The surface this nanobody covers is part helix and part loop. The helices present mostly hydrophobic side chains with a few polar ones among them, while the N-terminus and a nearby loop offer more nonpolar surface, exposed backbone and a pair of charged residues. The target is an HTH gntR-type domain-containing protein from Bacillota, and the sequence shown may be a single domain of it.

Target sequence: MFLIDVQSKTPIFEQLKKQILEFISIQVLSPNDKLPSVRSLASQLGVNPNTVAKAYQELETQGYIYTVKGKGCFISDNDTDAQIRLEKMKEFKDKVKEMKKYHIGKDGLYQTINEVYEEEYHD

Starting nanobody: QLQLVESGGGLVQAGGSLRLSCTASGSVPLMGWFRQGPGKEREFVAYIRVENGVTYYADSVKGRFTISRDNAKNTLYLQMNSLKSEDTAVYYCAAWPATESVQPVWGKGTRVTVSS

In silico complex, binder last:
Amino acid sequence: MFLIDVQSKTPIFEQLKKQILEFISIQVLSPNDKLPSVRSLASQLGVNPNTVAKAYQELETQGYIYTVKGKGCFISDNDTDAQIRLEKMKEFKDKVKEMKKYHIGKDGLYQTINEVYEEEYHD
Amino acid sequence: QLQLVESGGGLVQAGGSLRLSCTASGSVPLMGWFRQGPGKEREFVAYIRVENGVTYYADSVKGRFTISRDNAKNTLYLQMNSLKSEDTAVYYCAAWPATESVQPVWGKGTRVTVSS
């Protein structure tokens, strides 16, 4: 699945990281998909295991993958920087405060949330 | 256990078109095409994620080749248009039984020769 050019000027760990990010972004790799173990991938690519471990560690630090002890590494479920999600929730909270200022009741907000979540993307 | 059977290779003139097929004995999450030209290493051509139909291409074939799949027939296709002499190679079907698989299952290959 992953392709490494040992003659490239780009470090191998950067090539691997870039490919995984690209596959996530275009959904070749989907949330909760399992990645190969560090050892298996390093053996297959003919590279030092520390090179693969560095790529996985950087992706995990950035929130793109997660580790389950004894199970392996997996693509993150919400594809996002935790910072982005926290920022979106803050924006929503501020918007809700605005709705309170205009005397919109929480039942109306609950109905709107239900309507949005019941919408299917048609066509 | 998983078996792949390619077909559709042959001789074609430059600028022509050819369609490769690969029939799999079972369903897998990821399939693709690789090729090996004379005196060259095997190189990536295209991938497809079976469940969602998302595709990914090597830059050298982008816009000329189209990977697709018939889920009912468990058959992978590679439509090759605007063929060039550089596309002369043995083309291999590949299938990954799981996303954590490091090695695909390979087909035996089908030869494509592009004449000038």

Residues are numbered sequentially along each chain, with no antibody numbering scheme. All structures and outcomes here are computed, so they are plausible predictions that no measurement has confirmed.

In the starting design, binder residues L30, Y47 and W96 gather around target M1, and binder F34 and F44 rest on target L3. Binder V54 and Y56 cover the target's E22, F23, I26 and Q27, and binder R49 reaches target V28 and D33. The binder's CDR3, from T99 to Q103, runs along the target from D33 to Q44. Each variant makes one edit to the working design, meaning the best design so far.

Y47K is predicted to be strongly deleterious. The binder's tyrosine lies against target M1 and F23 and hydrogen bonds to the M1 backbone, whereas with lysine the model cannot place the binder reliably. A flexible, charged side chain is probably a poor substitute for a ring between two hydrophobic neighbours.

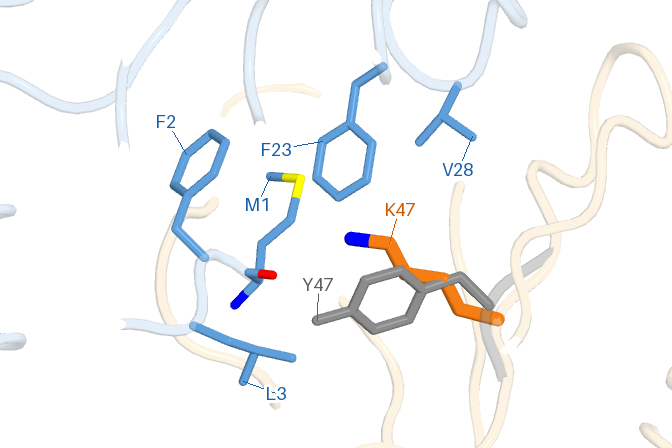
Y47K is laid onto the earlier design's pose, with the old side chain in gray, the new one in orange and target residues, including M1 and F23, in blue. The close-ups each come from a single predicted structure, whose polar contacts are dashed; some don't hold up in repeat predictions, and the text doesn't count them.

T55W comes out behind in the prediction. Binder T55 only grazes target I26, and the tryptophan variant has no dependable pose. So faint a contact does not explain the loss, although a bulky ring might disturb the binder's neighbouring V54 and Y56.

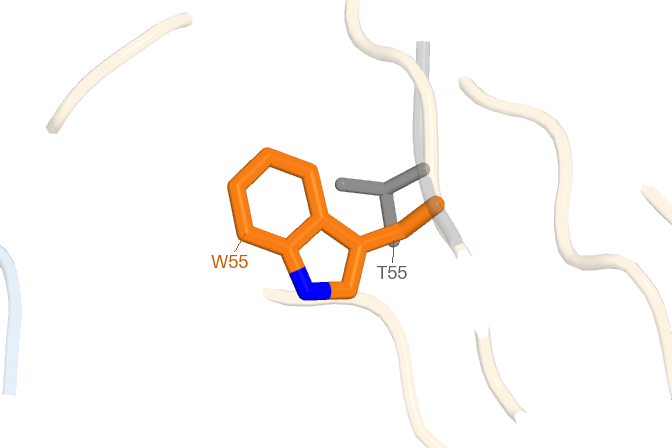
T55W is shown with no target residue near enough to be drawn.

Q103E is predicted to be beneficial. The binder's glutamine hydrogen bonds to target Q44 and packs against it, while the glutamate hardly reaches it. Binder R49 also stops packing against target V28. These thinner contacts do not account for the gain. The edit is kept, and the working design now carries E103.

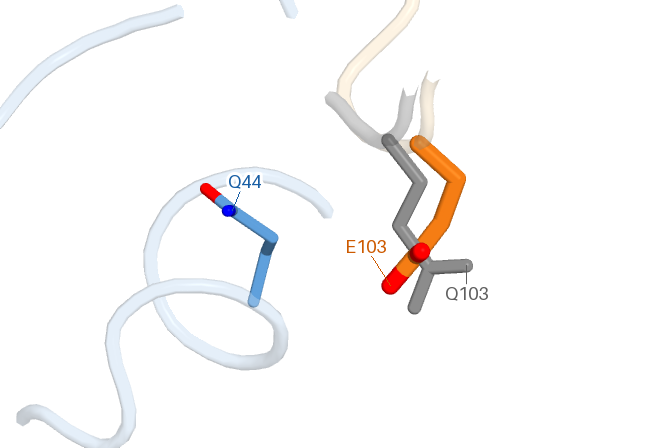
Q103E is shown beside target Q44.

V102Y is predicted to destabilize the complex severely. The binder's valine nestles among target P36, S40, L41 and Q44, where loop meets helix, and the tyrosine variant yields no trustworthy pose. The likely reason is size, since a niche that suits a small branched side chain may have no room for a phenol ring.

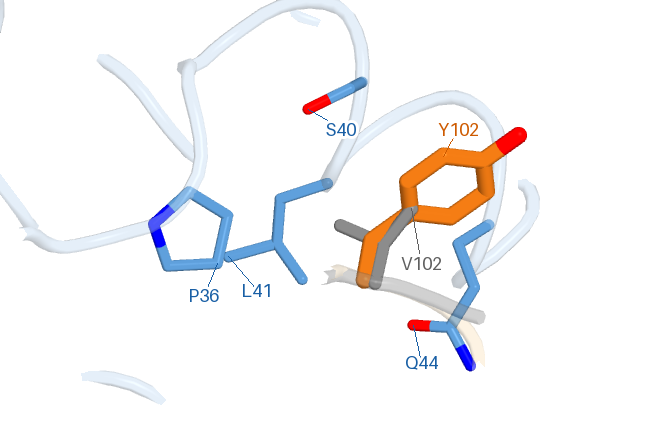
V102Y is laid onto the earlier design's pose, with target P36, S40, L41 and Q44.

T99P comes out far behind the working design in the prediction. Binder T99 rests against target D33 and hydrogen bonds to the backbone of target K34. With proline, the binder's placement becomes uncertain. Proline both removes the hydroxyl and restricts the backbone, and this variant cannot separate the two effects.

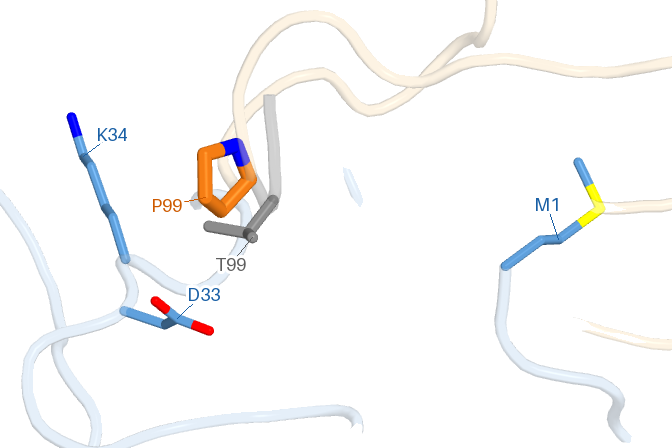
T99P is shown with target M1, D33 and K34.

T99S is also predicted to be strongly deleterious. Serine retains a hydroxyl that could in principle bond to target K34, yet no reliable pose emerges. A hydroxyl alone therefore seems insufficient. Threonine's extra methyl group may help by packing on target D33 or by limiting the motion of the binder's loop.

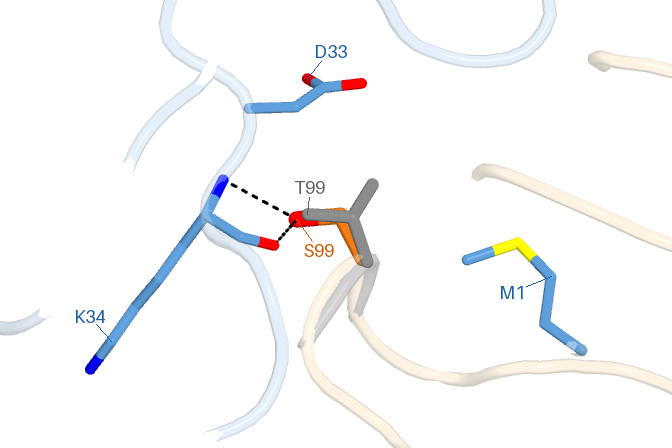
T99S is shown with target M1, D33 and K34.

T99R is predicted to destabilize the complex greatly. Arginine might seem a natural partner for target D33, which the threonine touches, but the model settles on no convincing arrangement. An opposite charge nearby helps only if the geometry allows a pairing, and this long side chain may not fit.

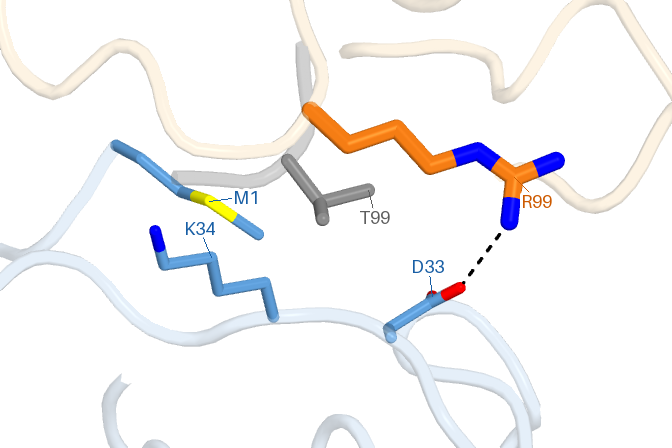
T99R is shown with target M1, D33 and K34.

E51Y is predicted to be deleterious. The binder's glutamate just brushes target S30, and the tyrosine finds no lasting partner. Elsewhere, binder R49 regains its packing on target V28 and binder E100 picks up target L35. The contacts leave this outcome unexplained, which shows that added contacts need not mean a better design.

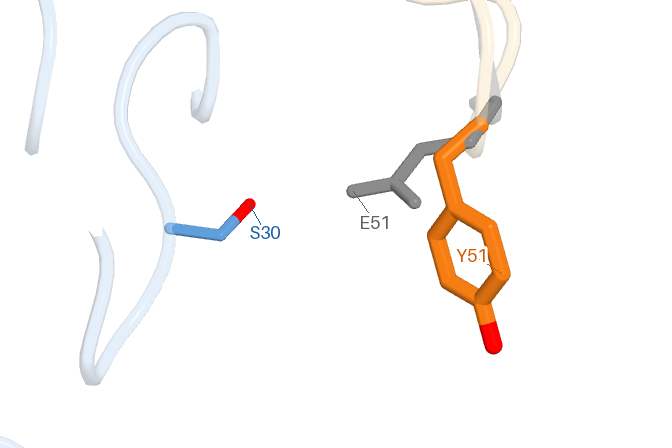
E51Y is shown near target S30.

R49T falls far behind in the prediction. The binder's arginine forms a salt bridge with target D33 and a hydrogen bond to the backbone of target V28. Threonine is uncharged and probably too short to reach either, which may be why the variant lacks a well-defined pose.

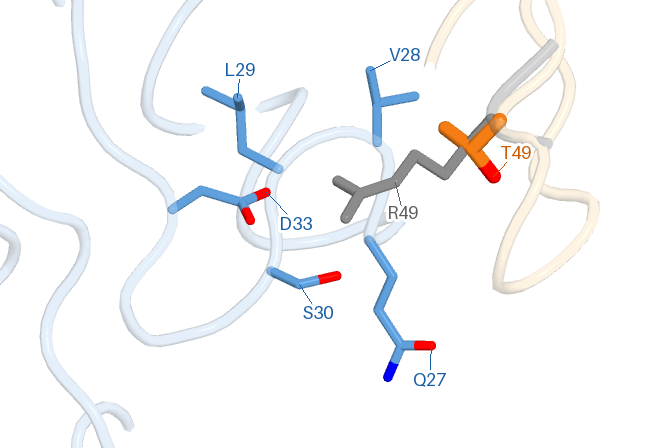
R49T is laid onto the earlier design's pose, with target Q27, V28, L29, S30 and D33.

Y47F is predicted to be neutral. Phenylalanine keeps the packing on target M1 and F23 but gives up the hydrogen bond to the M1 backbone, and binder E100 gains a contact with target L35. In this setting the ring appears to do most of the work. With no advantage to the edit, the working design retains Y47.

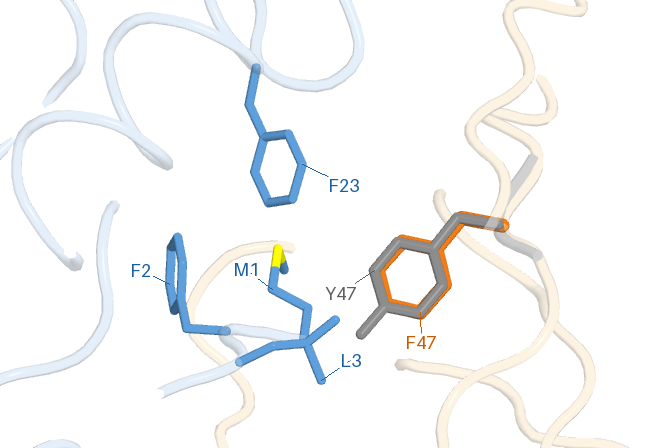
Y47F is shown with target M1, F2, L3 and F23.

P29F comes out ahead in the prediction. The binder's proline has no consistent contact with the target, whereas phenylalanine packs against target M1. Two contacts seen in the starting design also return, binder F34 with target L3 and binder R49 with target V28. Aromatic rings pair well with methionine, and enclosing M1 more fully may steady the surrounding interface. F29 joins E103 in the working design.

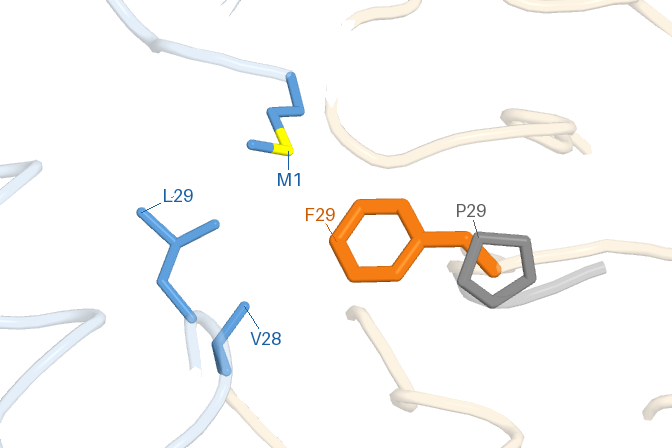
P29F is shown with target M1, V28 and L29.

L30I is predicted to destabilize the complex. Both leucine and isoleucine touch target M1, so the contacts alone do not explain the difference. Isoleucine branches closer to the backbone and may fit less comfortably despite having the same size.

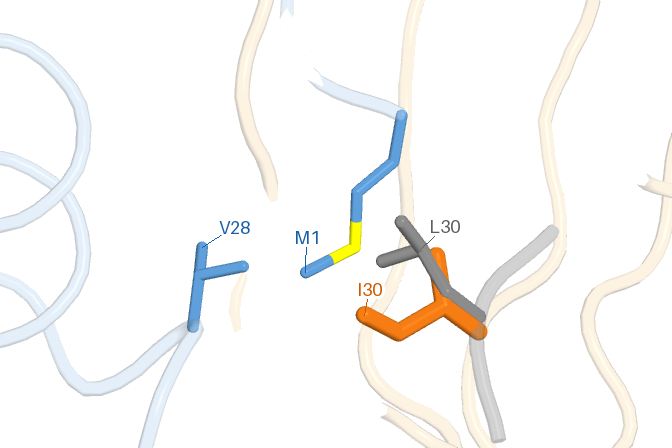
L30I is shown with target M1 and V28.

V102Y, now made alongside F29, is again predicted to be strongly deleterious. Here the valine packs among target P36, S40, L41 and Q44, and its backbone hydrogen bonds to Q44. Of those partners the tyrosine keeps only P36, turning instead to target M1, K34 and L35 and bonding to the K34 backbone. Binder R49 also loses its packing on target V28. The ring apparently cannot occupy the valine's niche, and its new contacts do not compensate.

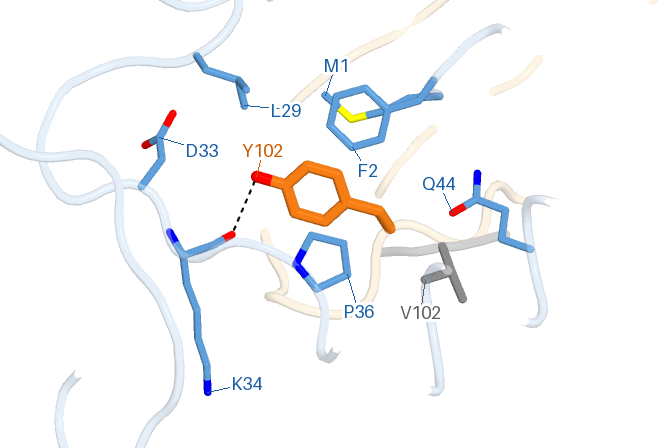
V102Y is shown with target residues including M1, K34, P36 and Q44.

Y47I comes out far behind in the prediction. The tyrosine's hydrogen bond and packing with target M1 disappear, and isoleucine only skims target F23 and V28. Taken with the lysine and phenylalanine variants, this suggests that hydrophobicity is not enough and that the position needs the reach and flat face of an aromatic ring.

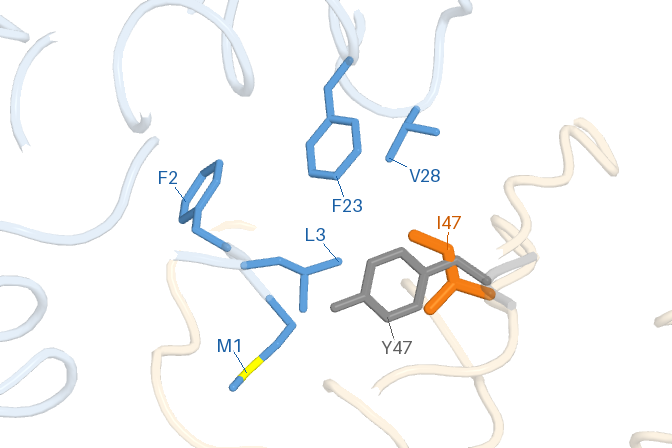
Y47I is shown with target M1, F2, L3, F23 and V28.

Y47F, repeated with F29 present, is predicted to be deleterious. The hydrogen bond to the backbone of target M1 is lost as before, but now the packing on target F23 goes too, leaving only the contact with M1. The hydroxyl may matter more for positioning the ring once binder F29 also presses on M1. Y47 stays.

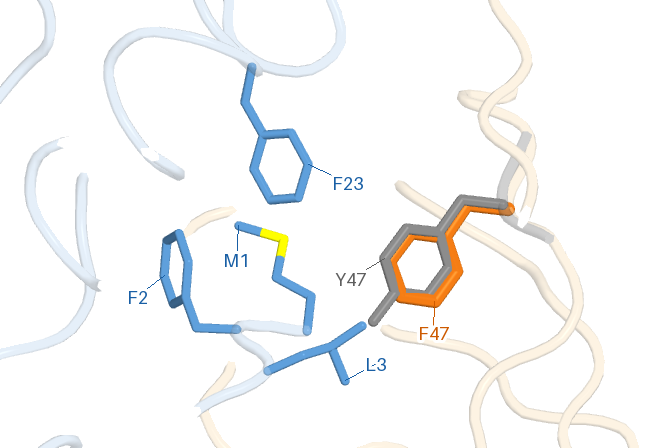
Y47F is shown among target M1, F2, L3 and F23.

T99P, repeated with F29 present, is predicted to stabilize the complex. Proline keeps the packing on target D33 and forgoes the hydrogen bond to the backbone of target K34, so that bond is dispensable here. The only sequence difference from the earlier T99P variant is F29. One reading is that proline's rigidity helps the binder's loop once the hold on target M1 is firmer, though the contacts do not establish this. P99 enters the working design.

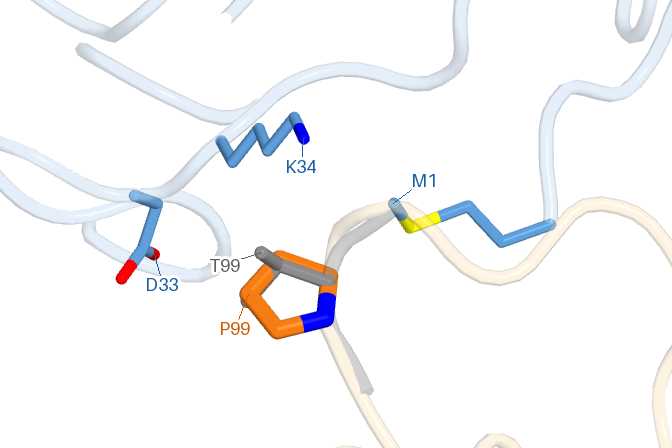
T99P is shown beside target M1, D33 and K34.

R49K comes out behind in the prediction. In the working design, arginine packs on target V28, hydrogen bonds to its backbone and to target S30, and forms the salt bridge with target D33. Lysine preserves the V28 and S30 contacts and adds a bond to the backbone of target Q27, but loses the salt bridge. Packing also lapses between binder Y47 and target L3, and between binder V54 and target Q27. Arginine's broad guanidinium group probably spans partners that a single amine cannot.

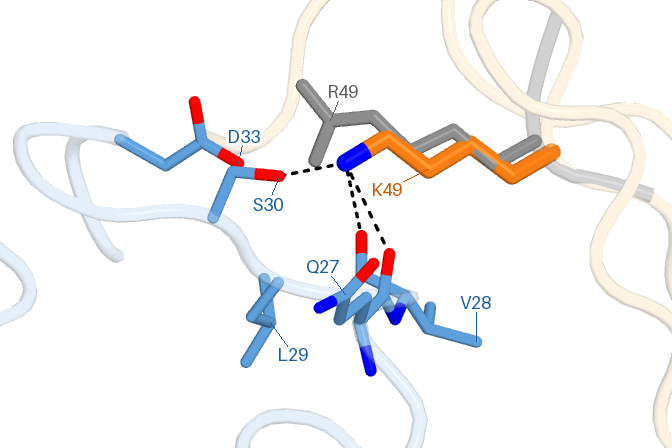
R49K is shown with target Q27, V28, L29, S30 and D33.

E51D is predicted to be neutral. Neither side chain makes a persistent contact with the target, so it is plausible that shortening the residue while keeping its charge changes little. The working design keeps E51.

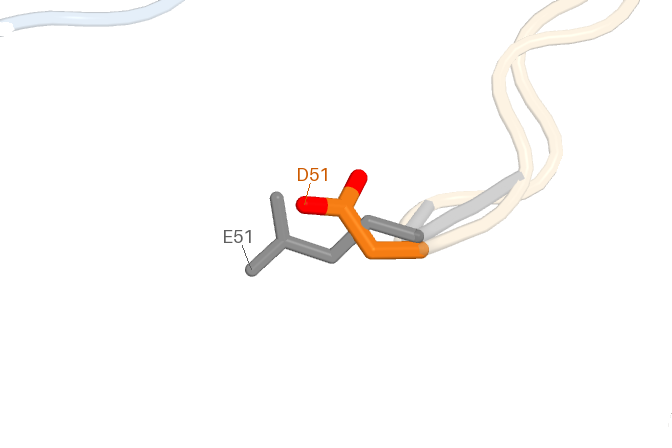
E51D is shown with no target residue close enough to be drawn.

The best design overall combines P29F, T99P and Q103E. It comes out far ahead of the starting nanobody in the prediction, and its interface is modelled with confidence.

Final nanobody: QLQLVESGGGLVQAGGSLRLSCTASGSVFLMGWFRQGPGKEREFVAYIRVENGVTYYADSVKGRFTISRDNAKNTLYLQMNSLKSEDTAVYYCAAWPAPESVEPVWGKGTRVTVSS

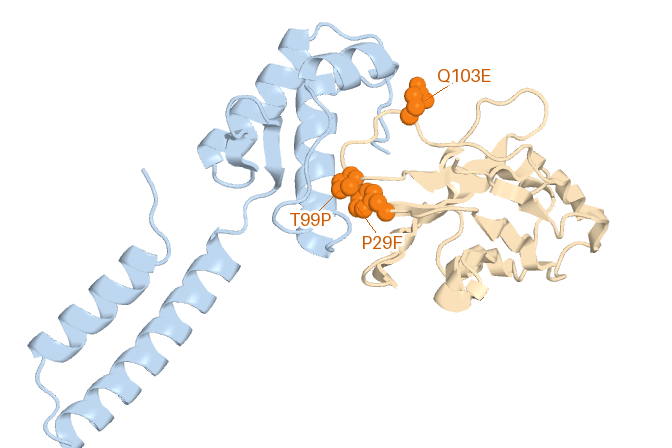
The whole final complex is shown with the target in pale blue, the binder in pale orange and the side chains that differ from the start as orange spheres.

The predictions favor a binder that wraps the target's N-terminus in hydrophobic side chains, with F29, L30, Y47 and W96 around target M1, and F34 and F44 against target L3. Binder position 47 calls for an aromatic ring, preferably tyrosine, which also bonds to the target's backbone. Position 49 favors arginine, which links target V28, S30 and D33. Binder N52, V54 and Y56 cover the target from E22 to Q27, and binder E100 pairs backbone to backbone with target K34, although no variant tests these positions.

In CDR3, the predictions favor a compact valine at 102, glutamate over glutamine at 103, and proline at 99 provided F29 is present. Without F29, threonine is the best residue tried at 99. They argue against lysine or isoleucine at 47, threonine or lysine at 49, serine or arginine at 99, isoleucine at 30, and large aromatic rings at 51, 55 and especially 102.